Interviewer: How does an antibody grip a largely helical surface where nonpolar side chains sit among charged ones? The target is a bacterial mitomycin resistance protein, and the binder is an Fv, numbered sequentially along each chain.

Target: MHPAKVKREHVQRLTDLPNIGPAMAADLQMLGISRPEQLTGRDPYALYDELCAVTATRHDPCVIDVFISVVRFMDGGEARAWWAFTAERKGFLGEG

Starting Fv: VH: QITLKESGPTLVKPTQTLTLTCTFSGFSLRTVGVWDSWIRQPPGKALEWLASITVSGTKLYNPSLKSRLTVTKDTSKNQVVLTMTNMDPVDTATYYCARLSFDPEDYWGQGTLVTVSS VL: DIQMTQSPSSLSTSVGDRVTITCRASQDSRNELAWYQQKPGKAPKLLIYDASKLQSGVASRFSGSGSGTDFTFTISSLQPEDVATYFCQQLGKYSVTFGQGTKLEIK

Predicted starting complex, target first:
Amino acid sequence: MHPAKVKREHVQRLTDLPNIGPAMAADLQMLGISRPEQLTGRDPYALYDELCAVTATRHDPCVIDVFISVVRFMDGGEARAWWAFTAERKGFLGEG
Amino acid sequence: QITLKESGPTLVKPTQTLTLTCTFSGFSLRTVGVWDSWIRQPPGKALEWLASITVSGTKLYNPSLKSRLTVTKDTSKNQVVLTMTNMDPVDTATYYCARLSFDPEDYWGQGTLVTVSS
Amino acid sequence: DIQMTQSPSSLSTSVGDRVTITCRASQDSRNELAWYQQKPGKAPKLLIYDASKLQSGVASRFSGSGSGTDFTFTISSLQPEDVATYFCQQLGKYSVTFGQGTKLEIK
Repeated sequence: MHPAKVKREHVQRLTDLPNIGPAMAADLQMLGISRPEQLTGRDPYALYDELCAVTATRHDPCVIDVFISVVRFMDGGEARAWWAFTAERKGFLGEG
Repeated sequence: QITLKESGPTLVKPTQTLTLTCTFSGFSLRTVGVWDSWIRQPPGKALEWLASITVSGTKLYNPSLKSRLTVTKDTSKNQVVLTMTNMDPVDTATYYCARLSFDPEDYWGQGTLVTVSS
Repeated sequence: DIQMTQSPSSLSTSVGDRVTITCRASQDSRNELAWYQQKPGKAPKLLIYDASKLQSGVASRFSGSGSGTDFTFTISSLQPEDVATYFCQQLGKYSVTFGQGTKLEIK
């Protein structure tokens, strides 16, 4: 869902989360995540590594930014566009 | 230009603990989608995977050796460390560190021979 | 845990011959299977990834095929520089597994 349209009190399905469309929801389901509350307290970088392992494929790094966005949202943060987290990801990974 | 280099003792006595260090140059240990791994090869024999560690700190161990192995990483030093307890002469092997991934870019160190004998 | 069974264990053949080496996985490997070449005293070198994809800079005489549990590595015409040990490798979610290796020699 576009982050500007997300309403916390209306979040019931994965696709109600910021930046999560049908494809990303299917990815989360492959990780055993079928409900938004299962994202609380998760590590976005561990989720990414798990996704690579399950799919036997290395994914676009922006997928990490999406995972950061939904984990932060479920931990009480604002719904924000995934690219708001790109600089943080690059800083964490040592990418200048 | 990415390189991995193994360091540590080349001779260990039976029952002692082996500690090996893999030093990474030319990239960060904070890389996603890779398994920073230890693999050994006894002279003239097959490769045997020992352990792997990810950027998130997830650790994977060969089940047959898990009770003897610990893998850690120190991102400030760009190092991945393997500890193997209760060494025996059958553990004599070349020990490699490697960065494995689902991409075509695998990287291996040159290896270090560890001899276990009295 | 996926176990990899590789055959043959050794092979002696002539320059120009076709070489075939097989790996069998104990369960579906999701086609995440690599083939490595290892020369004496050297670290392994990746030749084939994803069962059939040729690594950049690797000669076209090398190829891989197969899916699921049965995988084949082929050298279409053996060259003198191909004397080495070859092995398959599977990178799983919980483990890394290697085949036993095939020592390739020239008669």

Designer: It has to cover nonpolar patches without stranding charges away from water or a partner. All structures and binding effects here are computed, and none has been tested experimentally.

Interviewer: VL Glu32, in CDR-L1, rests against target Ala56. Is the Fv a worse binder after E32T?

Designer: No, it is predicted to bind better. Threonine keeps that contact, VL Arg30 now also reaches Ala56, and VH Glu105 gains a salt bridge to target Arg58. A smaller, neutral neighbor may let Arg30 settle closer. This mutant becomes the parent sequence.

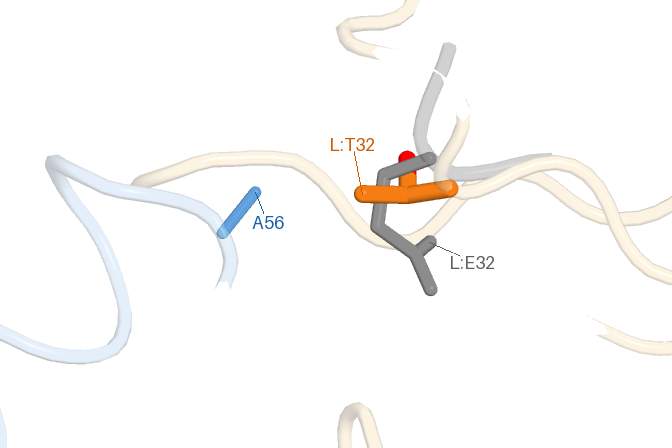
VL E32T beside target Ala56, with the old side chain gray, the new one orange and the target blue. Dashes in these pictures mark polar contacts in a single prediction; a bond that most other predictions lack is treated as absent in the text.

Interviewer: VL Arg30 also hydrogen-bonds to the backbone of target Ala53 and Val54. Does R30K weaken or strengthen binding?

Designer: It weakens predicted binding, so the parent sequence stays. Lysine still meets Ala56, but the backbone bonds disappear, as does the VH Glu105 salt bridge. Positive charge alone apparently cannot replace arginine's branched hydrogen-bonding group.

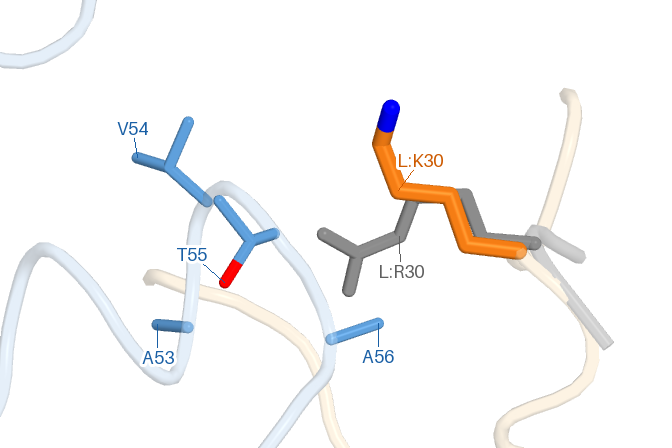
VL R30K with target Ala53, Val54 and Ala56.

Interviewer: VH Thr54, in CDR-H2, only grazes target Asp49. I'm worried T54L might wreck binding. Should I be?

Designer: No, it is expected to enhance it. Leucine packs against Asp49, which gains hydrogen bonds from the backbone and side chain of VH Ser56 while losing its bond to VH Gly33. The longer side chain probably seats the loop better. We carry it forward.

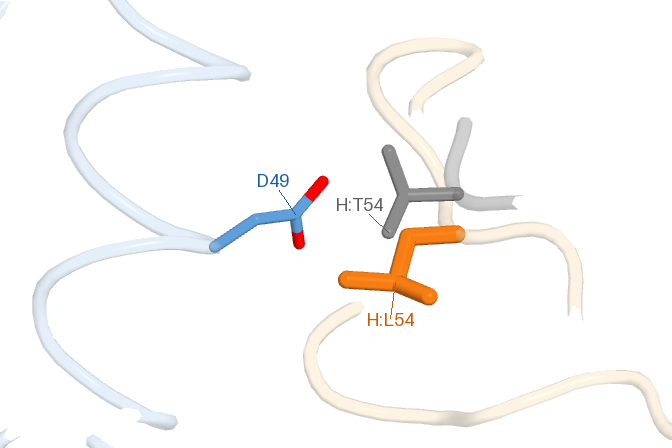
VH T54L beside target Asp49.

Interviewer: VH Val32, in CDR-H1, nestles among target Tyr48, Pro61, Ile64 and Leu93, and its backbone bonds to Arg58. Is V32F worth pursuing?

Designer: Not for binding; the prediction is about unchanged, and valine stays. Phenylalanine keeps those contacts except Pro61. Elsewhere, VH Val55 gains packing against target Leu93, while VL Arg30 loses it against Ala56. Gains and losses may cancel.

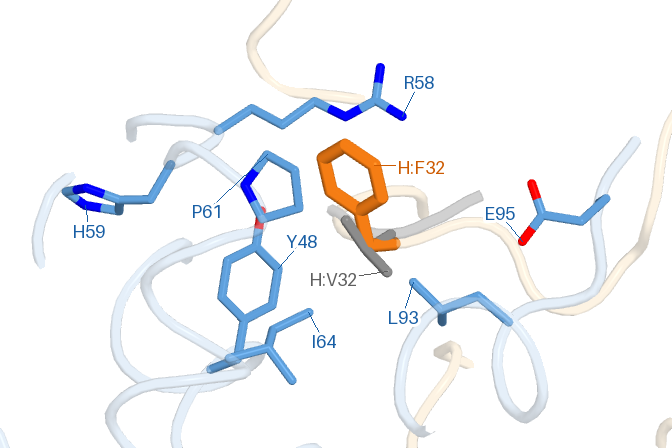
VH V32F among target Tyr48, Arg58, Pro61, Ile64 and Leu93.

Interviewer: Back to VL Arg30, with its bonds to the target backbone and its Ala56 contact. Is binding stronger or weaker with R30Y?

Designer: Far weaker, as modeled. Tyrosine makes none of those bonds and only brushes Ala56. As with lysine, the likely problem is losing arginine's reach and arrangement of donors.

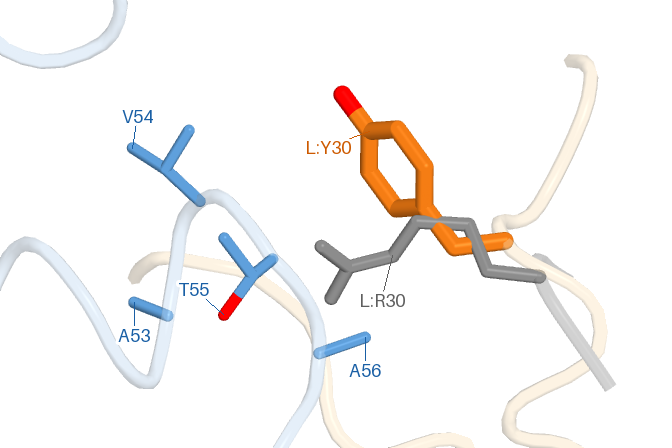
VL R30Y with target Ala53, Val54 and Ala56.

Interviewer: VH Asp103, in CDR-H3, lies against target Arg58 and forms a salt bridge with it. Is the D103Y mutant a worse binder than the parent sequence?

Designer: Yes, it is predicted to bind far worse. Tyrosine still touches Arg58 but cannot pair with its charge, and VL Arg30 loses its hold on target Ala53, Val54 and Ala56. The salt bridge may help position more than its own loop.

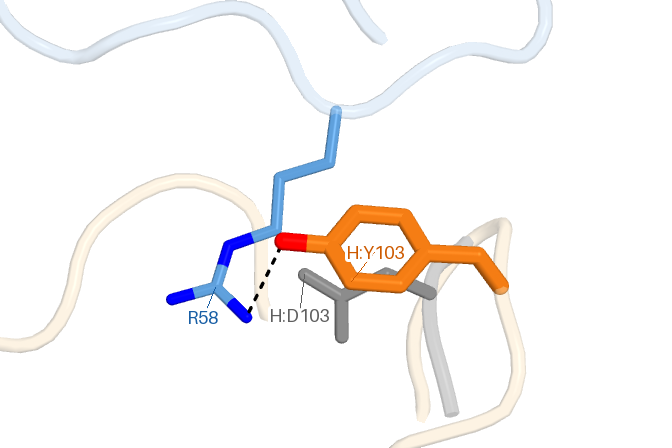
VH D103Y beside target Arg58.

Interviewer: Next door, VH Phe102 covers target Cys52, Ala53, Ala56 and Thr57. Does F102H weaken or strengthen binding?

Designer: It greatly weakens predicted binding. No reliable bound arrangement emerges, so there are no new contacts to interpret. Histidine's smaller, more polar ring presumably suits this mostly nonpolar patch poorly.

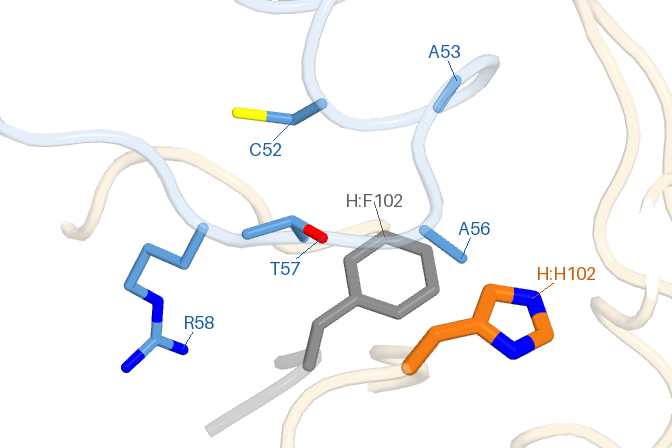
VH F102H with target Cys52, Ala53, Ala56 and Thr57.

Interviewer: Should I worry about VH F102K, which puts lysine in place of the ring covering that patch?

Designer: Yes, binding is predicted to worsen sharply. The Fv again cannot be placed with confidence. Lysine has a hydrocarbon stretch but no flat face, and burying its charged tip would probably be costly.

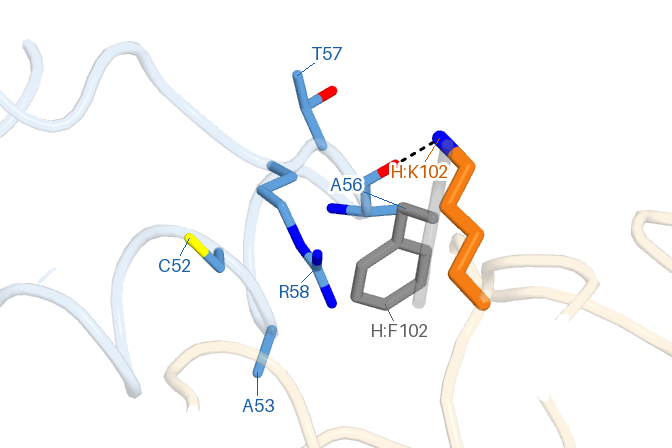
VH F102K with target Cys52, Ala53, Ala56 and Thr57.

Interviewer: Target Arg58 lies just beyond the patch under VH Phe102. Is F102E worth pursuing for binding?

Designer: No, it is computed to bind far worse, and its placement is uncertain too. Any attraction to Arg58 seems unable to repay the loss of a nonpolar ring. Phenylalanine stays.

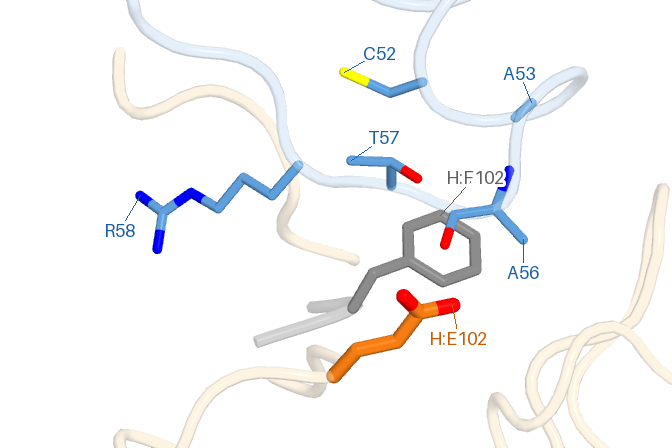
VH F102E laid onto the parent sequence's pose, with target Cys52, Ala53, Ala56, Thr57 and Arg58.

Interviewer: VH Val55, in CDR-H2, makes only glancing contact with target Asp49 and Leu93. Pick the word for V55Y: stronger or weaker?

Designer: Weaker, by a large predicted margin. Tyrosine hydrogen-bonds to target Asp43, packs against Tyr45 and Ala46, and bonds through its backbone to Asp49. But the Fv shifts. Despite further gains elsewhere, VH Val32 loses target Arg58 and Ile64, and VH Ser56 loses Tyr45. Accommodating the ring probably costs more than the new contacts return.

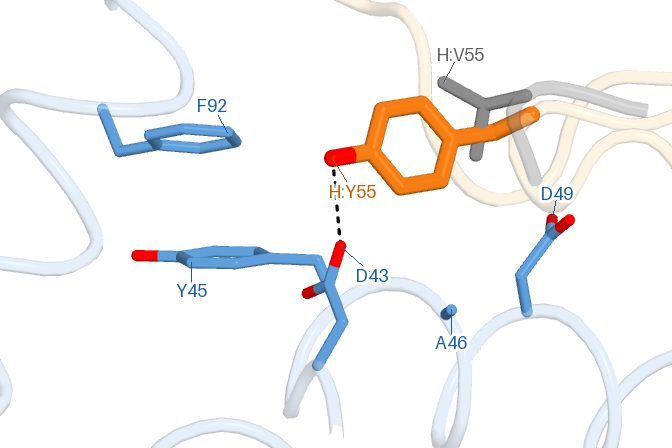
VH V55Y, with the old binder laid onto the new pose, near target Asp43, Tyr45, Ala46 and Asp49.

Interviewer: VH Val32 sits against target Tyr48, Pro61, Ile64 and Leu93. Does V32D make a worse binder than the parent sequence?

Designer: Yes, far worse in the prediction, with no dependable pose. This hydrophobic cluster accepts valine or phenylalanine, but would likely strip water from a carboxylate without compensating it.

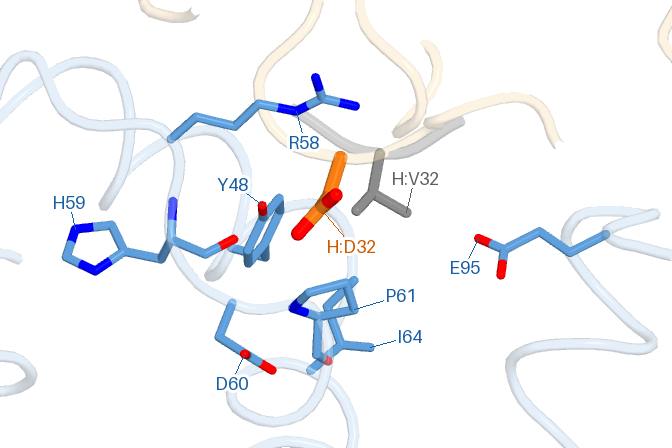
VH V32D laid onto the parent sequence's pose, with target Tyr48, Arg58, Pro61 and Ile64.

Interviewer: VH D103F replaces the aspartate paired with target Arg58. Does that weaken or strengthen binding?

Designer: It weakens modeled binding severely. The ring lies against Arg58 without a salt bridge. VH Val32 and Ser56 lose backbone hydrogen bonds and VH Phe102 loses target Thr57, although VH Gly33 regains Asp49. Again, packing seems a poor substitute for charge pairing.

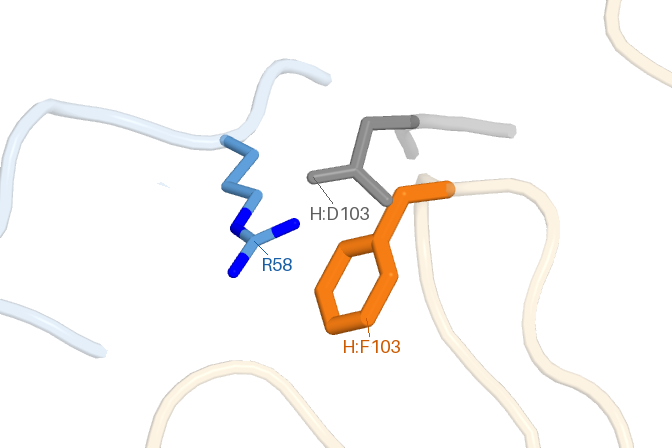
VH D103F beside target Arg58.

Interviewer: VH Val55 still just skims target Asp49 and Leu93. Should I worry that V55I might wreck binding?

Designer: No, it is predicted to improve it. Isoleucine packs against Leu93. Its extra carbon plausibly closes a small gap without the displacement seen with tyrosine. This replacement joins the parent sequence.

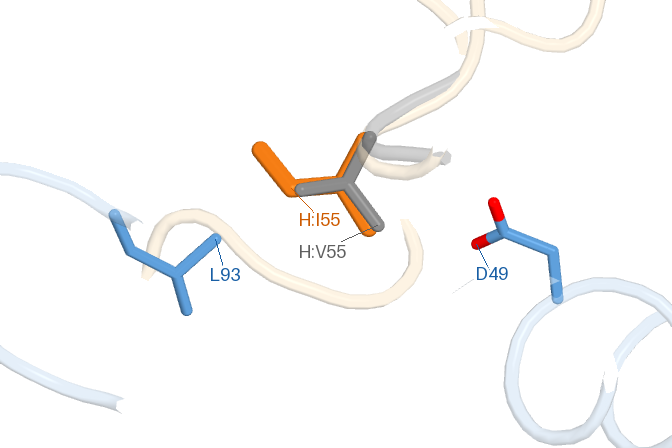
VH V55I with target Asp49 and Leu93.

Interviewer: VH Ser101, in CDR-H3, scarcely reaches target Arg58. Is the S101Y mutant worth pursuing?

Designer: No, it is expected to bind far worse. Tyrosine engages Arg58 no better, and VH Glu105 loses its salt bridge to that residue. The bulk may disturb the loop, though the contacts alone don't explain so large a drop.

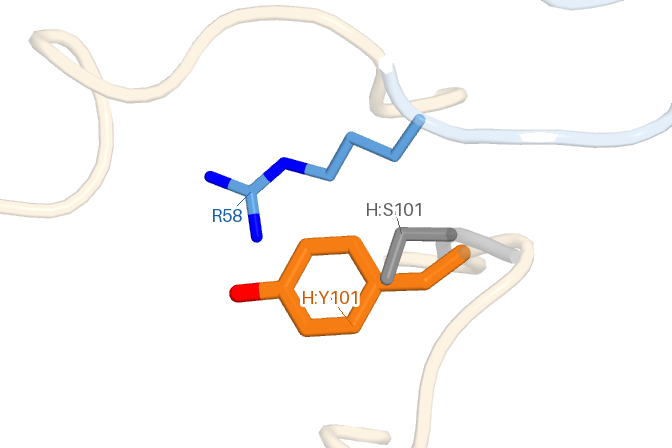
VH S101Y near target Arg58.

Interviewer: VH D103G removes the side chain that lies against target Arg58 and pairs with its charge. Stronger or weaker?

Designer: Much weaker, by prediction, so aspartate stays. Glycine makes no lasting contact with the target and may loosen the loop. Since both aromatic replacements also fare badly, the missing negative charge is the simplest shared explanation.

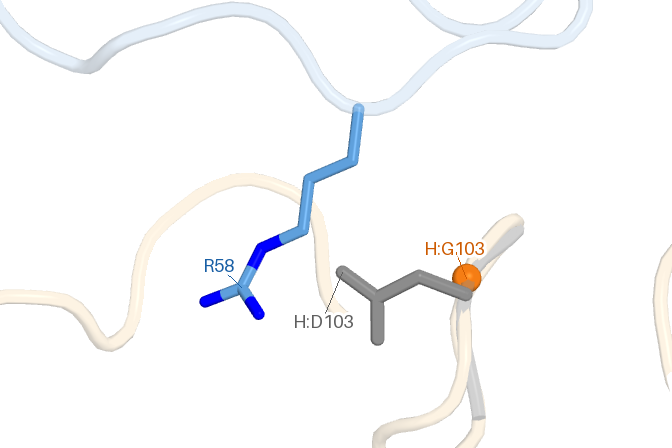
VH D103G beside target Arg58.

Interviewer: Which design comes out best overall?

Designer: The one carrying VL E32T, VH T54L and VH V55I. It is predicted to bind far better than the start, with a confidently modeled interface.

Its sequence: VH: QITLKESGPTLVKPTQTLTLTCTFSGFSLRTVGVWDSWIRQPPGKALEWLASILISGTKLYNPSLKSRLTVTKDTSKNQVVLTMTNMDPVDTATYYCARLSFDPEDYWGQGTLVTVSS VL: DIQMTQSPSSLSTSVGDRVTITCRASQDSRNTLAWYQQKPGKAPKLLIYDASKLQSGVASRFSGSGSGTDFTFTISSLQPEDVATYFCQQLGKYSVTFGQGTKLEIK

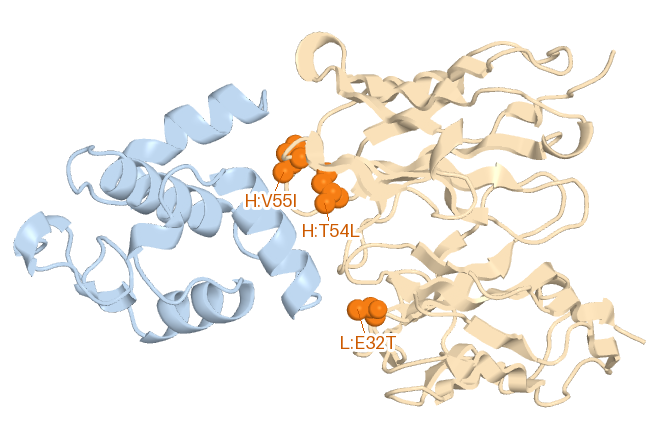
The whole final complex, with the target pale blue, the binder pale orange and side chains that differ from the start as orange spheres.

Interviewer: So what does this target want from a binder?

Designer: The predictions favor nonpolar anchors supported by specific polar contacts. VH Phe102 supplies a hydrophobic ring over target Cys52, Ala53, Ala56 and Thr57. VH position 32 needs a nonpolar side chain against target Tyr48 and Ile64, and valine is enough. VH Asp103 and Glu105 offer negative charges to target Arg58, while VL Arg30 bonds to the backbone of target Ala53 and Val54.

Around these, the models favor modest adjustments in fit: threonine at VL 32, leucine at VH 54 against target Asp49, with VH Ser56 providing hydrogen bonds, and isoleucine at VH 55 against target Leu93.

They argue against putting polar or charged groups at the nonpolar anchors, removing the charge at VH 103, placing tyrosine at VH 55 or 101, or exchanging VL Arg30, even for lysine. New contacts appear to be worth little if making them dislodges an anchor.